The target is a DUF669 domain-containing protein from Bacillota, and the binder is a 65-residue minibinder.

Target sequence: MSIFDGYKREEYHHLTPGDYRVVITEVQEAVSRTSGNPMLIVSVKPNGSDITIKHYIVKNQWFNRNLTELKDSFKIAEGDNEILGWIGAMGAAKLIEDDNGYMKVRRFISPQRQADLPEWQGEAPQRQQVSDFSQVDLDDDDLPF

Starting binder, the first parent sequence: GFYDLDDDDEEKYRSIVSEFLSFLRRGNTEPAAAAFDDLYYFLLNNFGMSRASTKRYIRRLKALQ

Modelled complex:
Amino acid sequence: MSIFDGYKREEYHHLTPGDYRVVITEVQEAVSRTSGNPMLIVSVKPNGSDITIKHYIVKNQWFNRNLTELKDSFKIAEGDNEILGWIGAMGAAKLIEDDNGYMKVRRFISPQRQADLPEWQGEAPQRQQVSDFSQVDLDDDDLPF
Amino acid sequence: GFYDLDDDDEEKYRSIVSEFLSFLRRGNTEPAAAAFDDLYYFLLNNFGMSRASTKRYIRRLKALQ
């Protein structure tokens, strides 16, 4: 009997662009090597898929708008800035496909528009303070142009 | 692509590009670096553009100056 008996290649369901319920799996504070500006890196898992999508919220003139849209979508209270406590929160996102076929978050979707989205597949998410730290791939090129 | 943006995102995109090119024309490298971040993360979030693709896009924009 071989250790390889019963092996089959794992088949993954490919996501298509569209609106999905998503769960926060990780949130990091980071600093851009190019500008030195602080940012949040928010990792989300879409309904029905094992992928993780990173979304970047830079501390710039749009930060308040971008953070408000995120908090509204995930039902995070205005004063709740304990980012590790956001892990497990469920919201929704419009997903798009990049040039390489990877999914990206175009926009987080308000709670009012979430009711019609397909039910969460699998175990119900819960907000807990547990995450594996994801690698942050920041380009260290000081002259981006 | 860019024709998919709603009005608010399109206005944001135009503001980001305009500010970036303005700093480049004035030779202000430090503000241009911050403006590059705004452009890059906007394109990354909305279109999945890599840093390398963004640099190529910027080179085309600079050539039109």
């Amino acid at each position: 009997m071989s250790i390889f008996d019963g092996y089959k290649r794992e088949e993954y369901h490919h996501l298509t662009p569209g609106d999905y319920r998503v769960v926060i799996t990780e949130v990091q504070e980071a600093v851009s090597r190019t500008s030195g500006n602080p940012m949040l890196i928010v990792s989300v898992k879409p309904n029905g898929s094992d992928i993780t999508i990173k979304h970047y919220i830079v501390k710039n003139q749009w930060f308040n708008r971008n953070l408000t849209e995120l908090k509204d979508s995930f039902k995070i209270a205005e004063g709740d800035n304990e980012i590790l406590g956001w892990i497990g929160a469920m919201g929704a996102a419009k997903l798009i496909e990049d040039d390489n076929g990877y999914m990206k978050v175009r926009r987080f979707i308000s709670p009012q528009r979430q009711a019609d989205l397909p039910e969460w597949q699998g175990e119900a998410p819960q907000r807990q303070q547990v995450s594996d730290f994801s690698q942050v791939d920041l380009d260290d090129d000081d002259l981006p142009f | 692509g860019f024709y998919d943006l709603d009005d608010d995102d399109e206005e944001k995109y135009r503001s980001i590009v305009s500010e970036f090119l303005s700093f480049l024309r004035r030779g202000n490298t430090e503000p241009a670096a911050a403006a590059f971040d705004d452009l890059y993360y906007f394109l990354l979030n909305n279109f999945g553009m890599s840093r390398a693709s963004t640099k190529r896009y910027i080179r085309r924009l600079k050539a039109l100056q």

No binding measurement supports any outcome reported here; structures and outcomes alike are computed predictions.

## L5H and L44F

The first variant combines two swaps, L5H in the N-terminal loop and L44F in the second helix, and together they are predicted to impair binding. The parent sequence is kept. In the parent model, the binder's L5 makes only marginal contact with the target's R106, while L44 packs against the target's Y56. The variant has no reliably modelled placement, so its new contacts are unknown. Phenylalanine is still hydrophobic but larger than leucine, and it may fit less well beside Y56. L5H could equally be responsible, since the two changes are not separated here.

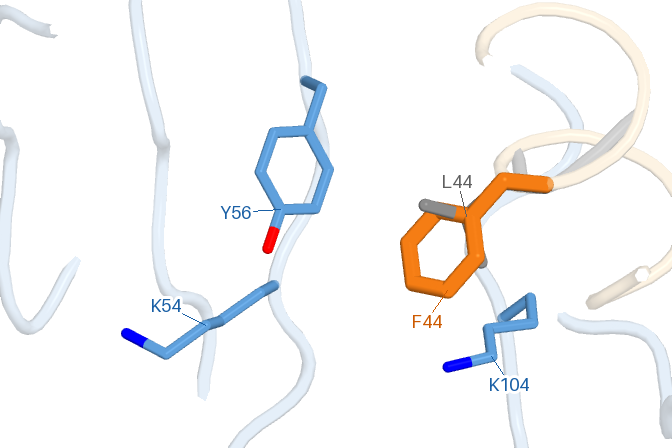
The L44F swap beside the target's K54, Y56 and K104, with the old side chain in gray, the new one in orange and the target's residues in blue. The close-ups each come from a single predicted structure, whose polar contacts are dashed; the text goes by what most predictions agree on, which may be fewer bonds.

## K12L and D37N

This variant carries K12L in the first helix and D37N in the second. Computed binding goes down, and neither swap is carried forward. In the parent, K12 lies against the target's W62. D37 is much busier: its side chain hydrogen-bonds to the target's S32 and S35 and to the backbone of S35, and it also packs on T34 and S35. The model of the variant is too uncertain to show what replaces these contacts. Both swaps remove a charge, a positive one at position 12 and a negative one at 37, and that shared loss is a possible reason for the decline.

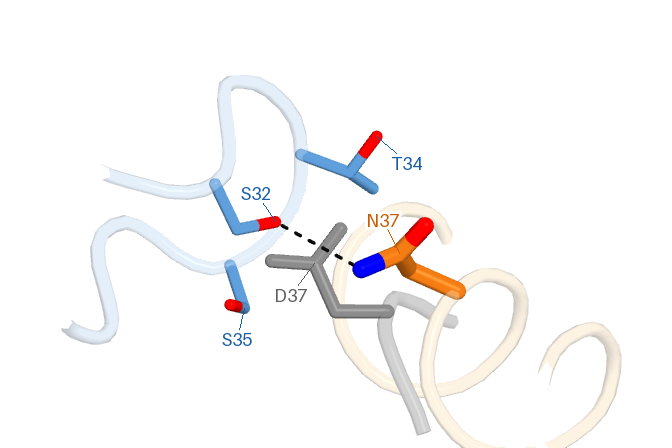
The D37N swap beside the target's S32, T34 and S35.

## D37N and I58L

D37N appears again, now paired with I58L in the third helix. The pair is predicted to be harmful, so the parent sequence stands. I58 has no steady contact with the target, whereas D37 holds the polar stretch formed by the target's S32, T34 and S35. Asparagine is close to aspartate in size and can still hydrogen-bond, but it is neutral. The lost charge may therefore matter, although I58L could also contribute by a route that the contacts do not reveal. The variant's own pose is not dependable enough to settle the question.

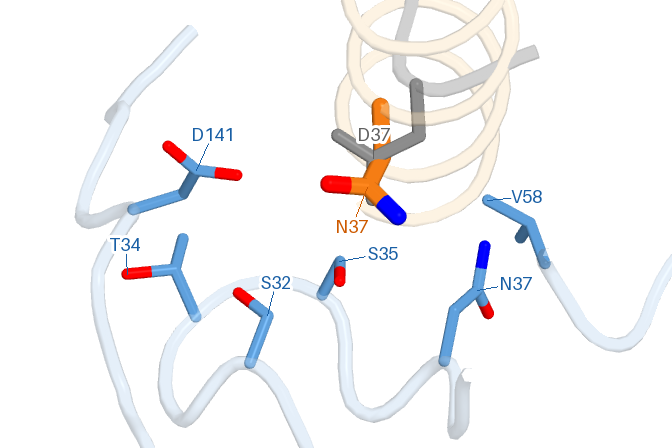
The D37N swap in the variant that also carries I58L, with the target's S32, T34, S35, N37, V58 and D141.

## D4I and A33V

Here D4I changes the N-terminal loop and A33V changes the second helix. The modelled interface deteriorates, and both swaps are dropped. Before the change, D4 comes only loosely near the target's R106, and the small side chain of A33 packs on the target's T34. D4I replaces an acid near an arginine with a greasy side chain, while A33V adds bulk where the helix meets the target. Either change could plausibly be unfavorable. The new arrangement cannot be modelled with confidence, and the result does not say which swap weighs more.

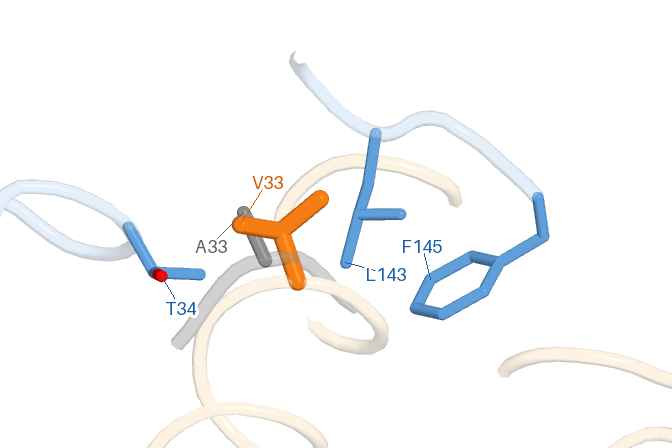
The A33V swap beside the target's T34, L143 and F145.

## F36M and D38Y

Two neighboring positions in the second helix change together, F36M and D38Y. They are predicted to impair binding, and the parent sequence remains in place. F36 packs on the target's T34. D38 hydrogen-bonds to the target's N60 and packs on both N60 and W62. D38Y exchanges a compact acid for a large aromatic ring, which may not fit the space beside N60. F36M also removes an aromatic ring, so the outcome belongs to the pair. No trustworthy placement of the new side chains is available.

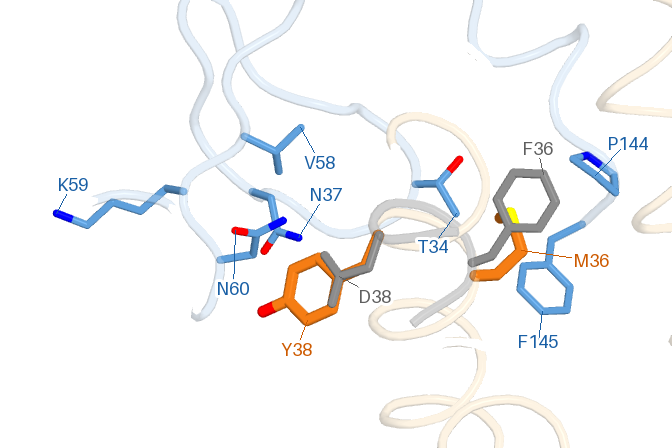
The F36M and D38Y swaps near the target's T34, N37, V58, K59, N60, P144 and F145.

## K12A and D37Q

Both K12 and D37 change once more, this time to K12A and D37Q. Computed binding goes down by a large margin, and the variant is set aside. Alanine removes nearly all of the lysine side chain that lies against the target's W62. Glutamine keeps a polar group at position 37, but it is longer than aspartate and has no charge. The parent's contacts with the target's S32, T34 and S35 cannot be confidently traced in the variant. Losing both charges at once may explain the damage, though the separate shares remain unknown.

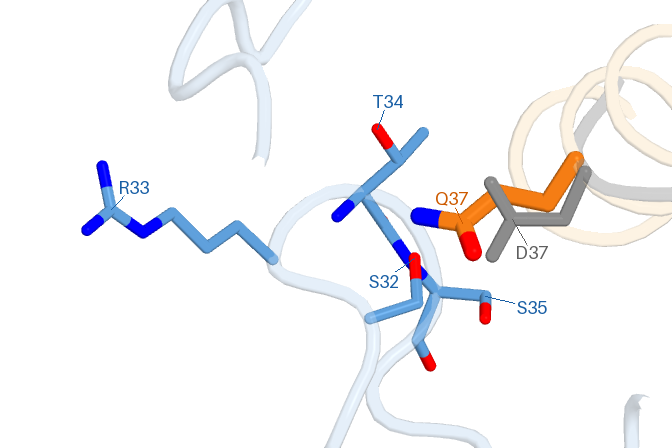
The D37Q swap, laid onto the earlier design's pose, beside the target's S32, R33, T34 and S35.

## K12E and A34P

This variant joins K12E in the first helix to A34P in the second. It is predicted to be harmful, and the parent sequence does not change. K12E reverses the charge of the side chain that packs on the target's W62. A34 makes only slight contact with the target's S35 and N37, but proline within a helix usually disturbs its regular backbone. That disturbance is one plausible cause of the loss, and the reversed charge is another. The model offers no firm pose from which to choose between them.

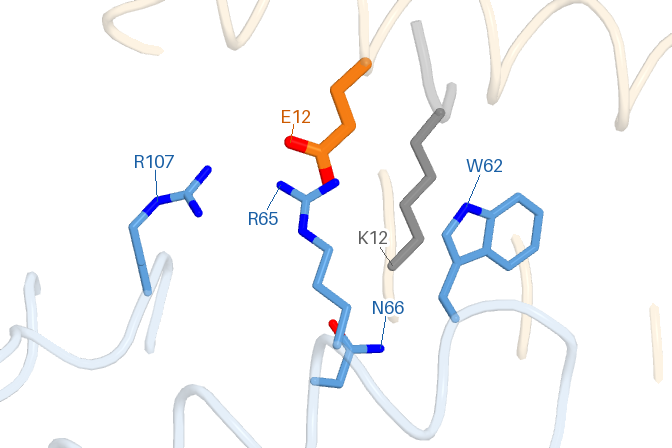
The K12E swap, laid onto the earlier design's pose, near the target's W62, R65, N66 and R107.

## L44W

L44W is a single swap in the second helix, and it is predicted to impair binding. The parent keeps its leucine. That leucine packs on the target's Y56, a contact that might seem to invite a larger aromatic partner. Tryptophan, however, is much bulkier, and the likely inference is that this site has limited room. The variant's pose is uncertain, so a clash cannot be confirmed. Because nothing else changes, the unfavorable prediction does belong to this swap.

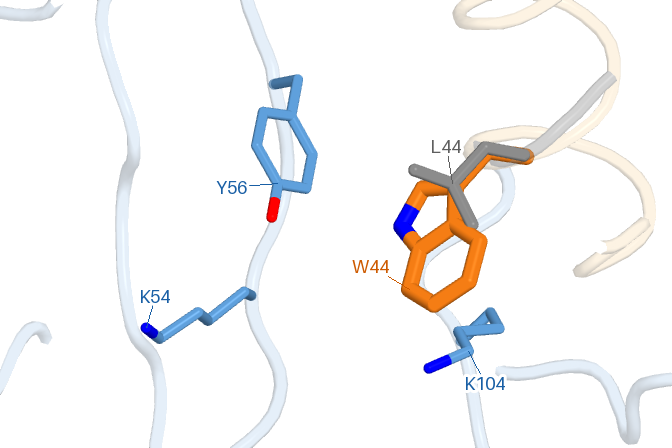
The L44W swap beside the target's K54, Y56 and K104.

## K12Y

With K12Y, position 12 is tested alone, and computed binding goes down. The parent sequence retains K12. Tyrosine offers an aromatic ring that could, in principle, pack on the target's W62, yet that possibility brings no predicted gain. Lysine combines a long, flexible chain with a positive charge, and tyrosine keeps neither feature. The missing charge is a reasonable explanation, one that also suits the leucine, alanine and glutamate variants at this position. The new contacts themselves are not resolved with confidence.

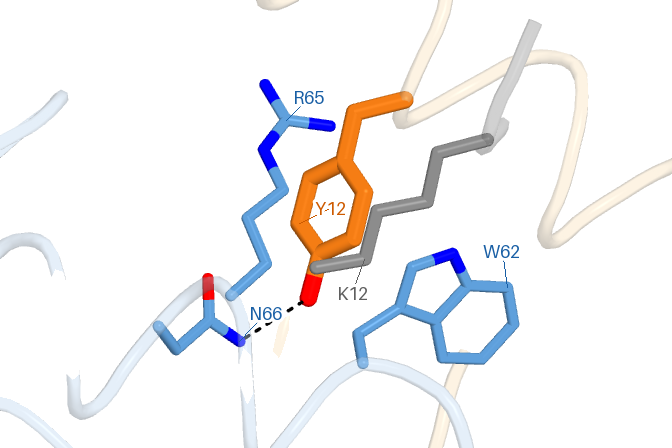
The K12Y swap beside the target's W62, R65 and N66.

## D37S

D37S isolates position 37, and the modelled interface deteriorates. Aspartate therefore stays in the parent sequence. Serine can still form hydrogen bonds, but it is shorter than aspartate and uncharged. The parent's D37 reaches the side chains of the target's S32 and S35 as well as the backbone of S35, and the variant has no dependable pose showing that serine does the same. Asparagine, glutamine and serine all lack the negative charge, so a need for that charge is the simplest inference covering all of them.

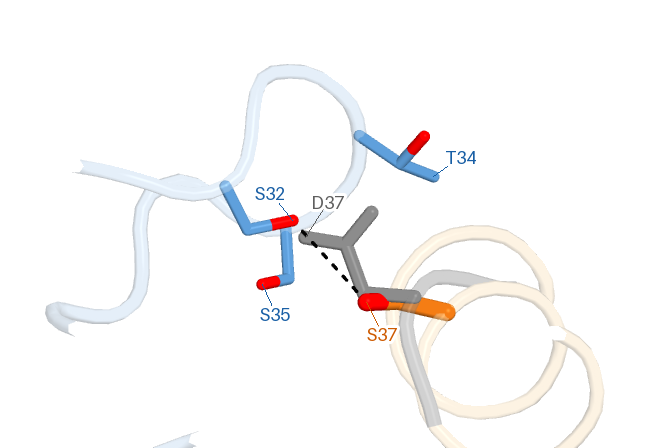
The D37S swap beside the target's S32, T34 and S35.

## D4N

D4N is a single swap in the N-terminal loop, and it is predicted to improve binding. N4 enters the parent sequence. Previously, D4 comes only loosely near the target's R106. In the new model, the backbone of N4 forms a hydrogen bond to R106. The asparagine side chain is not the group making this bond, so the gain cannot be read as a direct side-chain contact. The swap may instead favor a loop position that brings the backbone within reach.

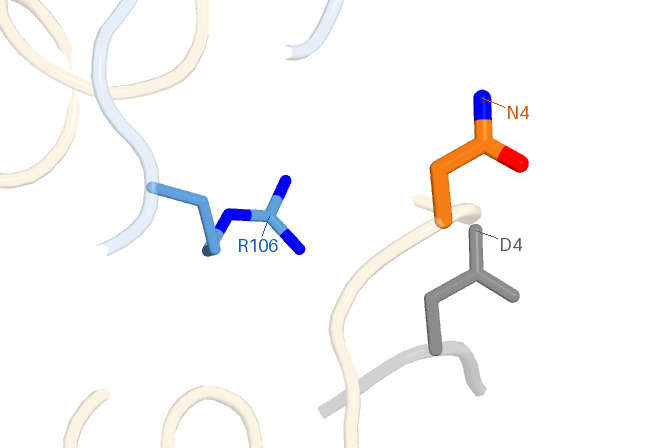
The D4N swap beside the target's R106.

## N45R

N45R, another single swap, lies in the second helix. It is predicted to be strongly harmful, and the parent sequence, now with N4, is retained. N45 packs on the target's H55 and Y56, and its side chain hydrogen-bonds to the backbone of Y56. Arginine is longer and positively charged, so it probably cannot take over the compact role of the asparagine amide. Where the arginine goes is unclear, because the variant's pose is not reliable.

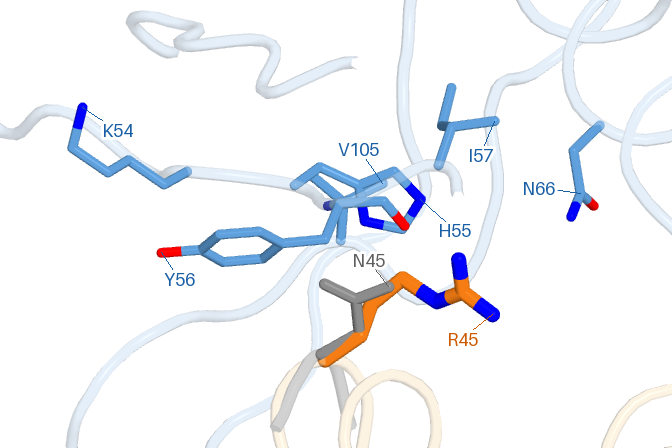
The N45R swap, laid onto the earlier design's pose, near the target's K54, H55, Y56, I57, N66 and V105.

## S15I and M49L

S15I in the first helix comes with M49L in the loop before the third. Computed binding goes up, and both swaps join the parent sequence. S15 makes little contact with the target's W62, whereas I15 packs on it. This larger hydrophobic side chain suits an aromatic neighbor, a likely source of at least some of the gain. Position 49 has no steady target contact before or after, so any effect of M49L is unexplained. Elsewhere, D37 gains packing on the target's S32 and T34 and a hydrogen bond to T34, but it loses its packing on S35.

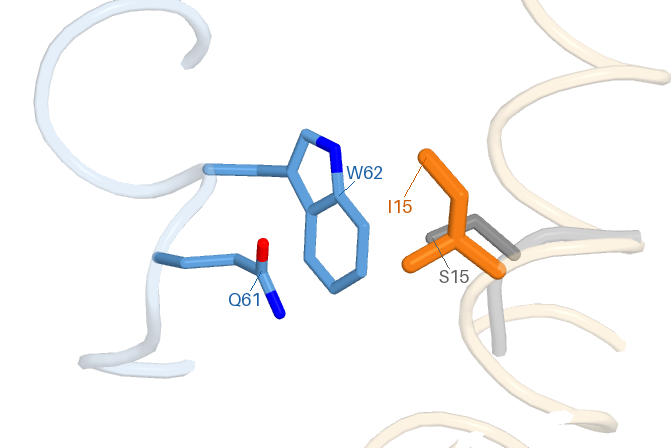
The S15I swap beside the target's Q61 and W62.

## D9E and F20L

D9E and F20L both fall in the first helix, and together they are predicted to improve binding. E9 and L20 are carried forward. Glutamate keeps the negative charge of aspartate on a longer side chain, and the modelled salt bridge with the target's R107 persists. Position 20 touches the target in neither model. The side chain of D37 also gains a hydrogen bond to the backbone of the target's T34. The longer acid may reach the arginine more comfortably, but F20L is not tested separately and the credit remains shared.

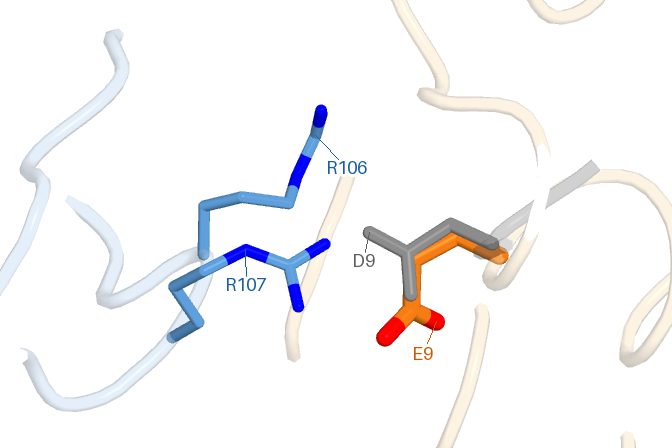
The D9E swap beside the target's R106 and R107.

## K12Q and N46A

This variant pairs K12Q in the first helix with N46A in the second. It is predicted to be far worse for binding, and the parent sequence holds. Q12 still packs on the target's W62, though without lysine's charge. At position 46, the side-chain hydrogen bond to the target's R106 gives way to one made by the backbone of A46. Other contacts move too. E9 exchanges its salt bridge with R107 for one with R106, and A33 and F36 lose their packing on T34. Meanwhile, D37 gains packing on S35 and D38 on W62. Removing two polar side chains may unsettle the interface, but the effects of the two swaps cannot be separated.

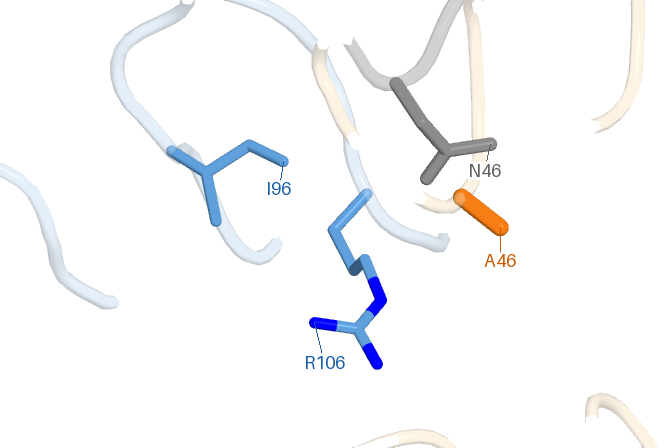
The N46A swap beside the target's I96 and R106.

## D8T and E9A

D8T and E9A sit side by side in the first helix. The pair causes a large drop in computed binding, so both acids remain. In the parent at this stage, D8 forms a salt bridge with the target's R65 and E9 forms one with R107. Threonine and alanine are neutral and cannot replace either pairing. Loss of this charge attraction is the likeliest explanation, although the variant does not show how much each acid contributes, and its pose is uncertain.

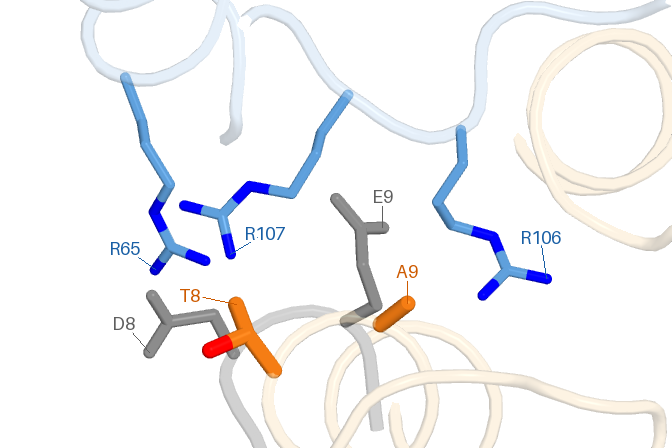
The D8T and E9A swaps near the target's R65, R106 and R107.

## L44D

L44D returns to position 44 with a single swap, and it is predicted to be strongly harmful. Leucine is kept. Aspartate is smaller than the aromatic residues modelled there earlier, but it places a negative charge where a hydrophobic side chain packs on the target's Y56. That mismatch in polarity probably accounts for the result. The variant has no well-supported pose, so any new partner for the acid is unknown.

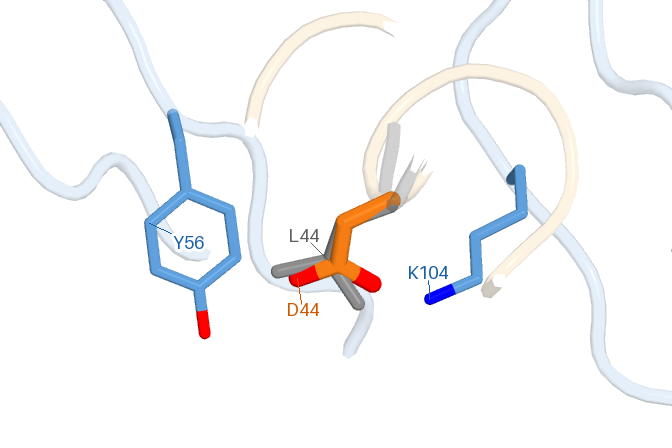
The L44D swap, laid onto the earlier design's pose, beside the target's Y56 and K104.

## K62V

K62V is a single swap near the end of the third helix. It is predicted to be helpful, and V62 becomes part of the parent sequence. Neither the lysine nor the valine at this binder position has a steady contact with the target. The contacts therefore do not explain the improvement, and it gives no evidence of a new attachment point.

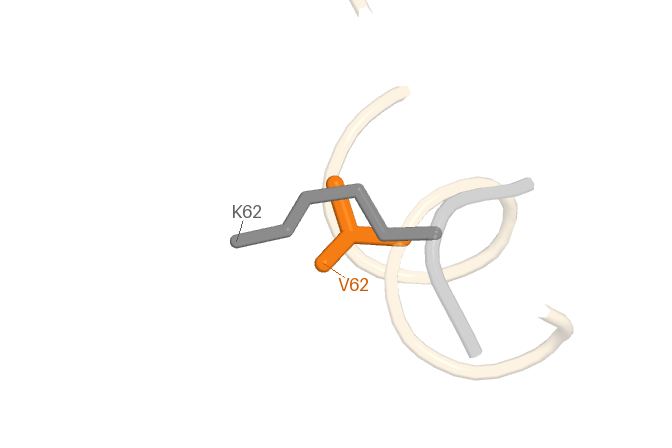
The K62V swap, where no target residue is close enough to be drawn.

## A34S and G48I

A34S in the second helix is joined by G48I in the loop that follows. Together they are predicted to impair binding severely, and the parent sequence is unchanged. The variant does gain contacts: S34 hydrogen-bonds to the target's N37, and the backbone of I48 bonds to the backbone of the target's D99. E9 also gains a salt bridge with R106, and D37 packs on S35. However, the whole pose shifts. A33 loses its packing on T34 and S35, and D37 loses its packing on S32. Replacing flexible glycine with bulky isoleucine may help force that shift, but A34S cannot be excluded.

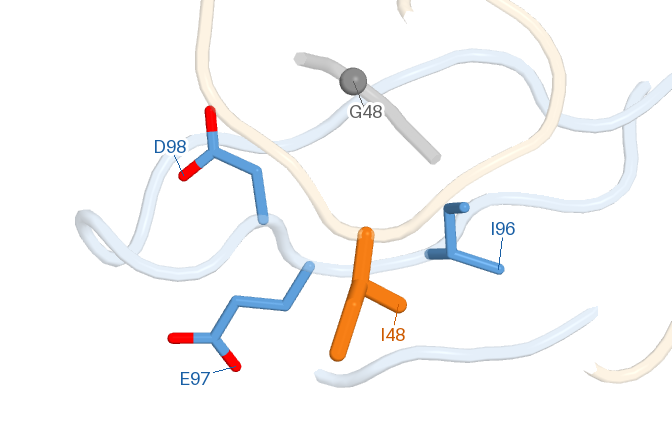
The G48I swap near the target's I96, E97 and D98, with the old binder laid onto the new pose.

## The resulting design

The best design overall is the parent sequence carrying D4N, S15I, M49L, D9E, F20L and K62V. Its computed binding is far better than that of the starting binder.

Final binder: GFYNLDDDEEEKYRIIVSELLSFLRRGNTEPAAAAFDDLYYFLLNNFGLSRASTKRYIRRLVALQ

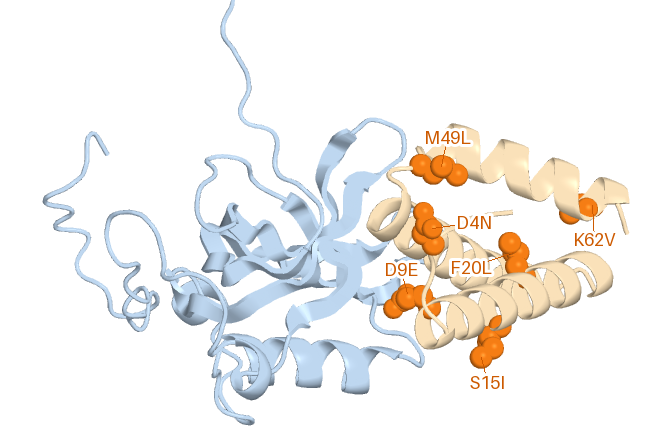
The whole final complex, with the target in pale blue, the binder in pale orange and the side chains that differ from the start as orange spheres.

## What this target wants from a binder

The predictions favor a binder whose first two helices carry most of the interface, with support from the N-terminal loop. On the first helix, an acid at position 9 suits the target's R107. Removing it together with D8 is strongly unfavorable, though their shares are unknown. Position 12 favors lysine, which packs on the target's W62 and, in the final model, hydrogen-bonds to N66. Every replacement tried there accompanies a loss, and K12Y shows one on its own. Isoleucine at 15 appears to suit W62, although it arrives with M49L.

On the second helix, D37 is the central polar residue, bonding to the target's S32, T34 and S35. Neutral substitutes are unfavorable, with D37S the isolated case. Position 44 favors leucine against Y56: tryptophan alone is worse, and aspartate alone is much worse. N45 should stay compact and able to hydrogen-bond to the backbone of Y56, since arginine is strongly unfavorable. Changes at A33, F36, D38 and N46 also coincide with losses, but only in pairs, so advice to keep those residues is more tentative.

In the loop, N4 is favored over aspartate, with its backbone bonding to the target's R106. D6, I16, Y41 and R51 also contact the target in the final model, but no variant tests them. R51 deserves attention because it hydrogen-bonds to T34 while sitting close to the like-charged R33.

The main things to avoid are losing the charges at 12 and 37, putting bulk or charge at 44, and stripping the acids that face the target's arginines. Extra contacts alone are a poor guide: the variant with A34S and G48I gains several, yet its pose shifts and its predicted binding falls sharply.